Engineer: The target is a DnaA N-terminal domain-containing protein from Oceanobacillus, and the design is a 94-residue minibinder.

Target sequence: MDVEQLWSEVLERIQQRIQKASYDTWFKNTKAVEMKDNLLIIETANEFQRDWLENRYKEQVEELLYVLTGERLKASFTIGEKMMMTSSTTEAHSQTKYIDVSDLLKKIENLERRVSELEKK

Starting design: SDEDFEEMLRLLREVMREMGYDDDDIEFLERYFRRHRDIFREIFRVAKRQFGEGGGGEQVEENLKLFIRILITFVIFFPSPEAMQEVLRMLKNQ

Here is the predicted structure of the unmutated complex.
Amino acid sequence: MDVEQLWSEVLERIQQRIQKASYDTWFKNTKAVEMKDNLLIIETANEFQRDWLENRYKEQVEELLYVLTGERLKASFTIGEKMMMTSSTTEAHSQTKYIDVSDLLKKIENLERRVSELEKK
Amino acid sequence: SDEDFEEMLRLLREVMREMGYDDDDIEFLERYFRRHRDIFREIFRVAKRQFGEGGGGEQVEENLKLFIRILITFVIFFPSPEAMQEVLRMLKNQ
């Protein structure tokens, strides 16, 4: 079983076990990239995601790896740079789950404008 | 003040529950906010000034909860002190 297929099976089981918001936030955009000496390397988008997966979900992931393979594999979570900028094709579009900082800042600006209009009334 | 910060954490917990996060996720975000208390207190203070005045108390709380929801999303995807300083700078320039 290759690394990507194994991780896909882990993700399916995780998705069935945890809240949808938690799955979408912490697992949905992860990718297993290699297996080295019984260590499965999983890429995450940032330090926050990596740290939370490492602290909260690592044991559950390793339990599922044992269920699926019969071997005591370990999981290591790293930060993958291509998941931030180049996870899509060279003609990158909005298909990636990358959140644009400017979009969030625009939402804050729009909220300020909405509140200002309400105060005038 | 520490009262403003604790008010923000109350709203954070409410908003995260509405978004469907479990208690472990909420506690994790709460720890992050407490670790960076000074910047988040200032962000909330400025946001209260800009989004929380006028209207009735219900509208004030709804505006702040919407801001908190946007902030939660921002923190999850851009969890650096530099990013939080940029949020604060933008709020002050409005």

How does it sit?

Analyst: Every structure and outcome here is a prediction, with no binding measurement behind it. The binder's helix 2 lies against target W26, F48 and W52, with a salt bridge to target R56. Its helices 3 to 5 meet the target's long C-terminal helix, from V101 to V115.

Engineer: The first trial is G54V. This binder loop glycine only grazes target E119.

Analyst: It is predicted to be neutral, so the parent sequence stays. Valine rests against target V115 and E119, but the added contact brings no evident gain.

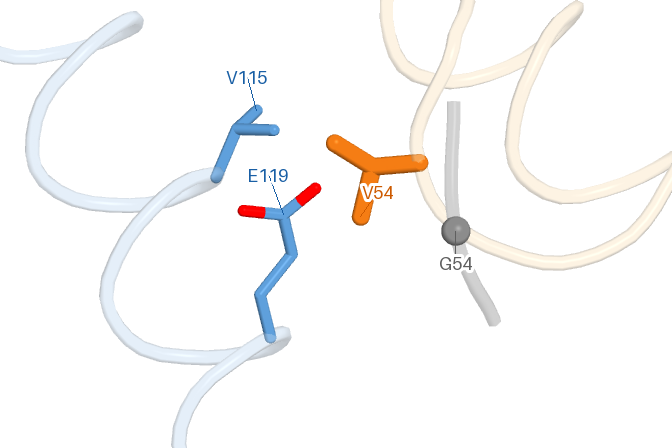
G54V near target V115 and E119, with the old side chain gray, the new one orange and target residues blue. Here and below, any dashes link polar atoms that lie close in one sampled model; a bond that most other predictions lack is treated as absent in the text.

Engineer: What about Y21I/I70Y? Binder Y21 touches target A21 and hydrogen-bonds to T25, while I70, in helix 4, lies against target K107 and I108.

Analyst: That ranks far lower, and no reliable pose emerges. Isoleucine cannot make the hydrogen bond, and tyrosine may crowd position 70; either could be responsible.

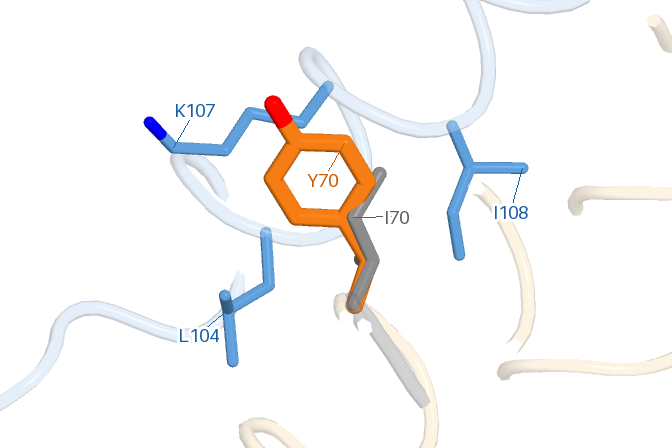
I70Y overlaid on the parent pose, with target L104, K107 and I108.

Engineer: And I70N alone, changing that same contact with target K107 and I108?

Analyst: It scores level with the parent sequence and is not kept. Asparagine touches target L105 instead, which suggests that a hydrophobic side chain is not essential here.

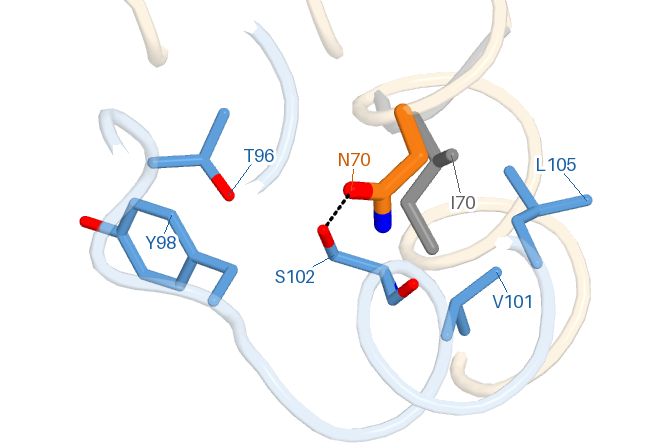
I70N near target V101, S102 and L105, with the old binder overlaid on the new pose.

Engineer: Next is D25T/V87S. Binder D25, in helix 2, hydrogen-bonds to target S22, W26 and W52. V87, in helix 5, brushes target L105 and I108.

Analyst: This is a far poorer predicted binder, with no dependable placement. Threonine probably cannot replace the carboxylate as an acceptor for those hydrogen bonds, though V87S could also contribute.

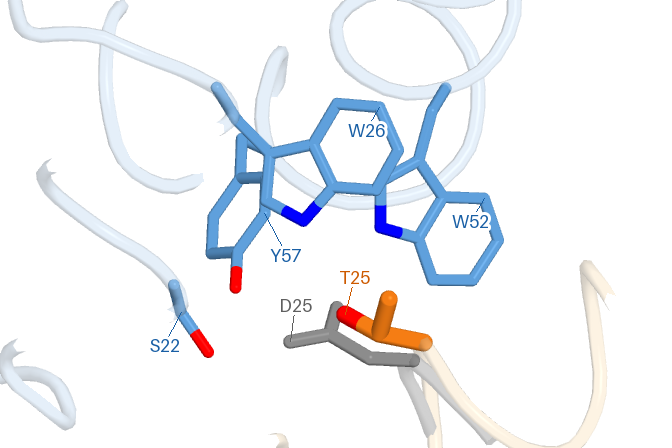
D25T overlaid on the parent pose, with target S22, W26 and W52.

Engineer: How does Y32E/I70P fare? Binder Y32 leans on target F48, and I70 on target K107 and I108.

Analyst: It scores far below the parent sequence, and its position is uncertain. Glutamate puts charge beside an aromatic ring and proline tends to break helices, so both are plausible causes.

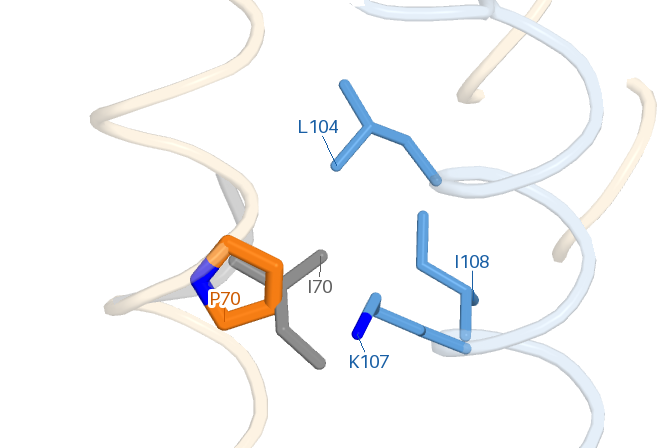
I70P overlaid on the parent pose, with target L104, K107 and I108.

Engineer: Then F74Y/F77L, in helix 4. Binder F74 contacts target V101 and L104, and F77 contacts target I99.

Analyst: The pair is predicted to be strongly deleterious. The binder shifts: Y74 keeps only target V101, and L77 just skims target N46. Binder E86 and M90 reach target V101, and binder D22 pairs with target R56, but these apparently cannot offset the lost hydrophobic packing.

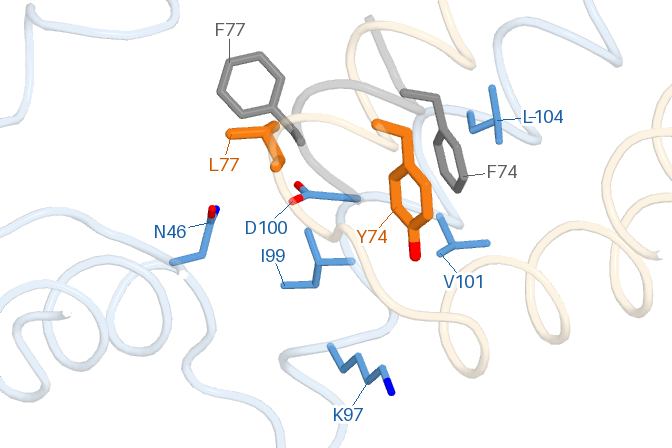
F74Y/F77L with target N46, I99, V101 and L104.

Engineer: What of D24E/F78H/E86R? Binder D24 touches target W52 and forms the salt bridge to R56. F78, in a loop, covers target I99, D100, V101 and L104, while E86 grazes target L105.

Analyst: It ranks lower. E24 preserves the old contacts, but H78 and R86 hold none consistently. The pose moves, binder I70 leaves target I108, and binder D22 pairs with target R56. Losing the phenyl ring is a likely cause, though it is not isolated.

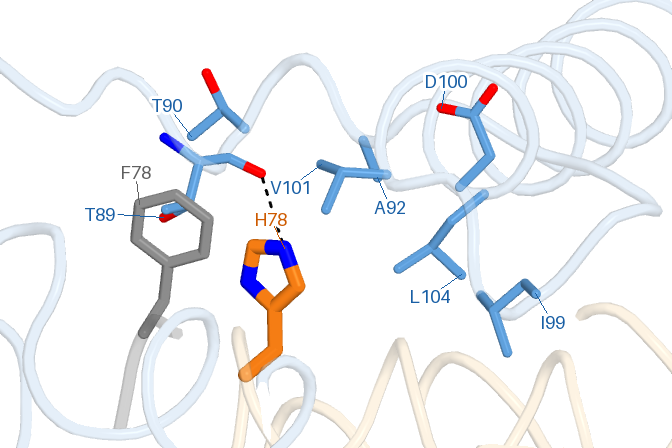
F78H with target I99, D100, V101 and L104.

Engineer: And D22G/F77I? Binder D22, in a loop, lightly touches target Q19, S22 and Y57; F77 lies on target I99.

Analyst: The result is a poorer predicted binder. G22 stays peripheral, I77 trades target I99 for a backbone hydrogen bond to N46, and binder D25 loses its packing against target W26. Either a looser loop or the missing ring might explain it.

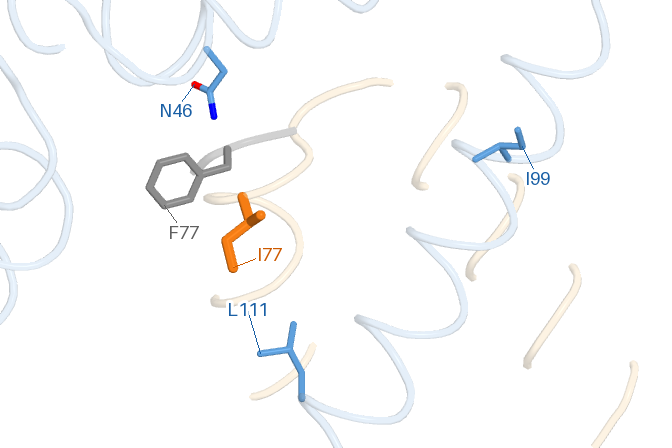
F77I with target N46, I99 and L111.

Engineer: Now F51V/I76H/P79T. Binder F51, in helix 3, meets target L111, E112 and V115. I76 touches target T25 and bonds through its backbone to N46. P79 sits against target N46 and F48.

Analyst: This ranks much lower, with no trustworthy pose. The mutations shrink or polarize nonpolar side chains at separate sites, and their effects cannot be separated.

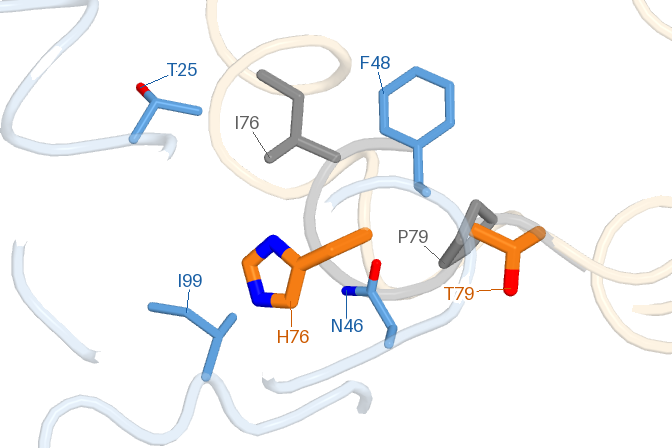
I76H/P79T overlaid on the parent pose, with target T25, N46 and F48.

Engineer: What about F28Y? Binder F28, in helix 2, nestles among target W26, F48 and W52.

Analyst: It is predicted to be beneficial and becomes the parent sequence. Tyrosine retains the aromatic packing and adds a hydrogen bond to the backbone of target F48. The hydroxyl probably helps fix the ring in place.

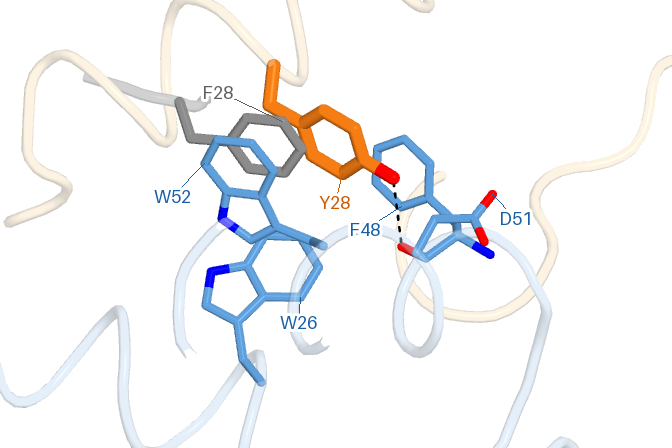
F28Y with target W26, F48, D51 and W52.

Engineer: On that background, D25E? The aspartate hydrogen-bonds to target S22, W26 and W52.

Analyst: It scores far below the parent sequence. Glutamate still bonds to target S22 and W26 but merely touches W52. The pose shifts, with binder D24 leaving target W52 and binder Y28 bonding to target D51. The extra methylene seems to fit poorly in this background.

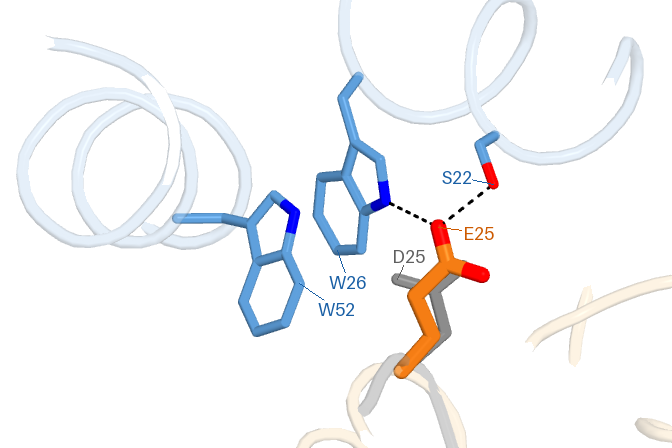
D25E with target S22, W26 and W52, the old binder overlaid on the new pose.

Engineer: Next, D25L/I76L/L91E. Binder D25 makes those same hydrogen bonds, I76 meets target T25 and N46, and L91 has no regular target contact.

Analyst: The predicted effect is strongly deleterious, and the binder has no settled placement. Leucine at 25 cannot accept hydrogen bonds, a reasonable explanation, although the other mutations may matter.

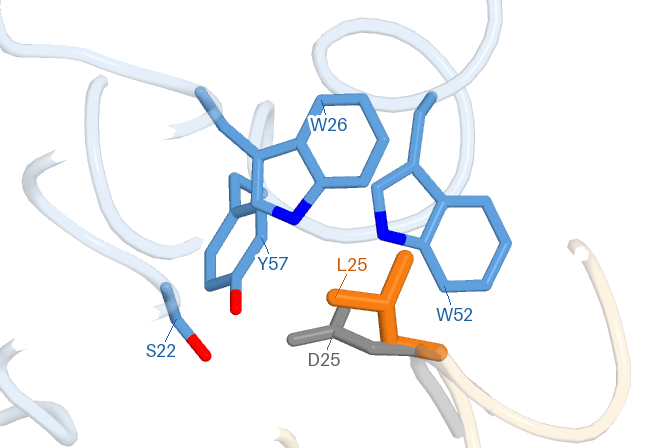
D25L overlaid on the parent pose, with target S22, W26 and W52.

Engineer: How about G54V/F74L/A83V? Binder F74 rests on target V101 and L104, while G54 and A83 make no consistent contact.

Analyst: That is a better predicted binder, and all three carry forward. V54 meets target V115, L118 and E119, L74 keeps target L104, and V83 takes up target V101. Binder T73, V75 and F77 gain target L104, F48 and I99, respectively. The hydrophobic surfaces may fit together better, but no single mutation earns the credit; G54V alone is neutral in the starting design.

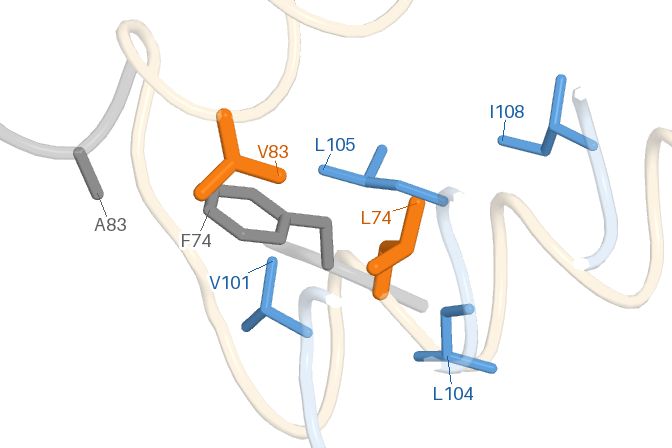
F74L/A83V with target V101, L104, L105 and I108.

Engineer: And F78N? Binder F78 now spans target M85, I99, D100, V101 and L104.

Analyst: It ranks far lower. Asparagine touches target V101 and hydrogen-bonds to the backbone of I99, but gives up the rest. A small polar group appears to be a poor substitute for a ring on this largely hydrophobic patch.

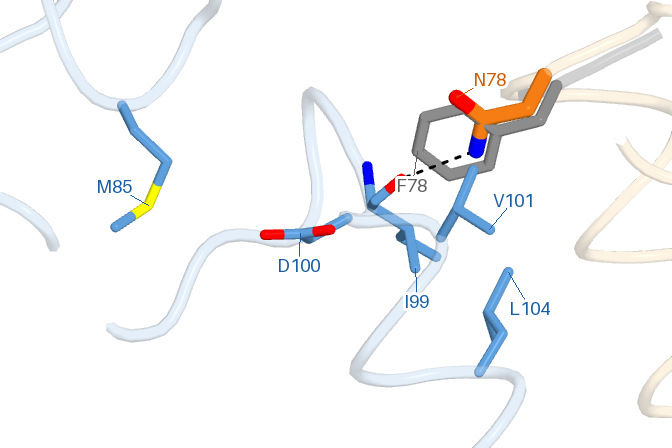
F78N with target M85, I99, D100, V101 and L104.

Engineer: Then D25E/M90R. Binder D25 bonds to target S22, W26 and W52, and M90, in helix 5, touches target L105.

Analyst: The pair scores below the parent sequence. R90 keeps target L105 and adds a salt bridge to E109. However, E25 again loses the hydrogen bond to target W52, and binder V75 leaves target F48 while binder Y28 bonds to target D51. The disturbance around the aromatic patch may outweigh the new bridge.

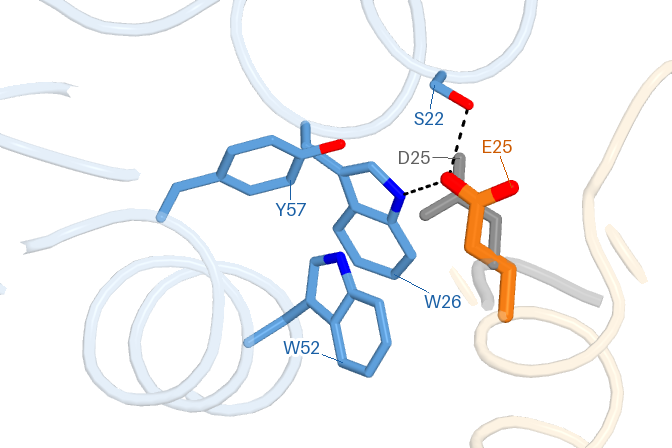
D25E with target S22, W26, W52 and Y57.

Engineer: What about L29F/T73K? Binder L29 lies against target W26 and F48, and T73 against target I99 and L104.

Analyst: It ranks higher and becomes the parent sequence. F29 meets the same aromatic residues, perhaps covering them more fully. K73 has no lasting target contact, and binder F51, L66 and I70 lose target E112, L111 and K107, respectively. The contacts alone do not explain the gain or show which mutation provides it.

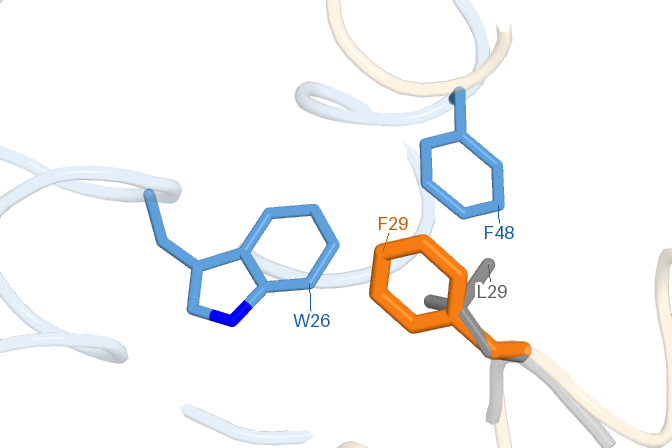
L29F with target W26 and F48.

Engineer: And F51L/L66E? Neither binder residue now touches the target consistently.

Analyst: The pair is predicted to be neutral and is not retained. L51 stays clear and E66 only brushes target H93, so these positions probably contribute little in this pose.

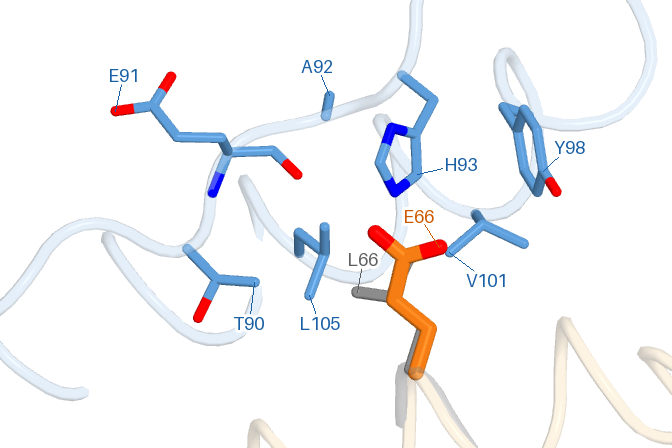
L66E near target H93, Y98 and V101, with the old binder overlaid on the new pose.

Engineer: How does D22S do? Binder D22 makes glancing contact with target S22 and Y57.

Analyst: It ranks about equally, leaving the parent sequence unchanged. The pose shifts and serine grazes target Q19 and S22. The charge seems dispensable at this edge.

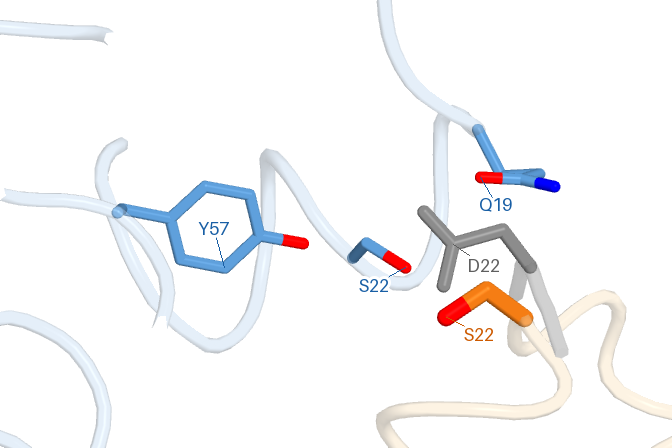
D22S with target Q19, S22 and Y57.

Engineer: And D25E/M90R on this parent sequence? Binder D25 still bonds to target S22, W26 and W52, while M90 touches target L105 and E109.

Analyst: This time it scores about the same, and is not kept. E25 again lacks the hydrogen bond to target W52, binder D24 leaves that tryptophan, and R90 finds no stable partner. The background may now tolerate glutamate, but the contacts do not show why.

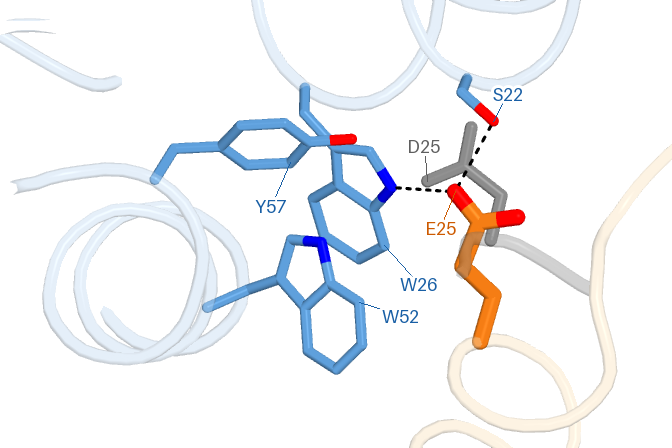
D25E beside target S22, W26, W52 and Y57.

Engineer: Which design is best overall?

Analyst: The one carrying F28Y/L29F/G54V/T73K/F74L/A83V. It ranks far higher than the start, and its interface is predicted with confidence.

Final design: SDEDFEEMLRLLREVMREMGYDDDDIEYFERYFRRHRDIFREIFRVAKRQFGEVGGGEQVEENLKLFIRILIKLVIFFPSPEVMQEVLRMLKNQ

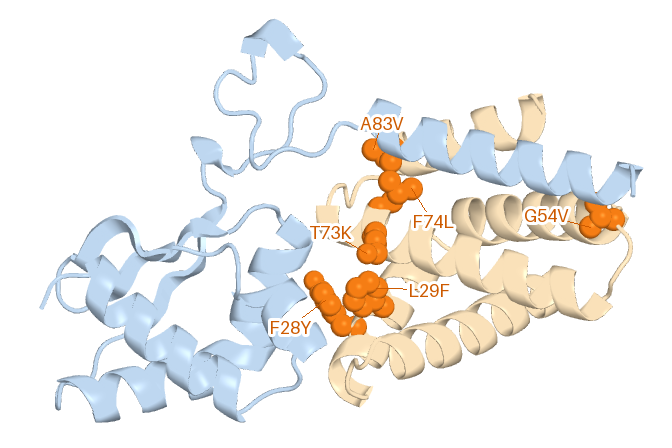
The final complex, with the target pale blue, the binder pale orange and the side chains that differ from the start as orange spheres.

Engineer: What does this target want from a binder?

Analyst: The predictions favor aromatic side chains against target W26, F48 and W52, supplied by binder Y28, F29 and Y32. The clearest gain is tyrosine at 28, whose hydroxyl reaches the target backbone. They also favor aspartate at binder 25, bonding to target S22, W26 and W52. Glutamate there ranges from neutral in one combination to strongly deleterious alone. Binder D24 supplies an acid for target R56, while Y21, V75, I76 and P79 line target T25, N46 and F48.

On the other patch, the predictions favor phenylalanine at binder 78, which finishes against target M85 and L104. Nonpolar F77, L74 and M90 accompany it at target M85, L104 and L105, respectively. Binder positions 22, 51 and 66 look tolerant in the final design.

The predictions argue against a small polar residue at 78 and, less firmly because they occur only in combinations, against losing the carboxylate at 25, removing the ring at 77 or putting proline at 70. An added contact or salt bridge does not by itself make a better predicted binder.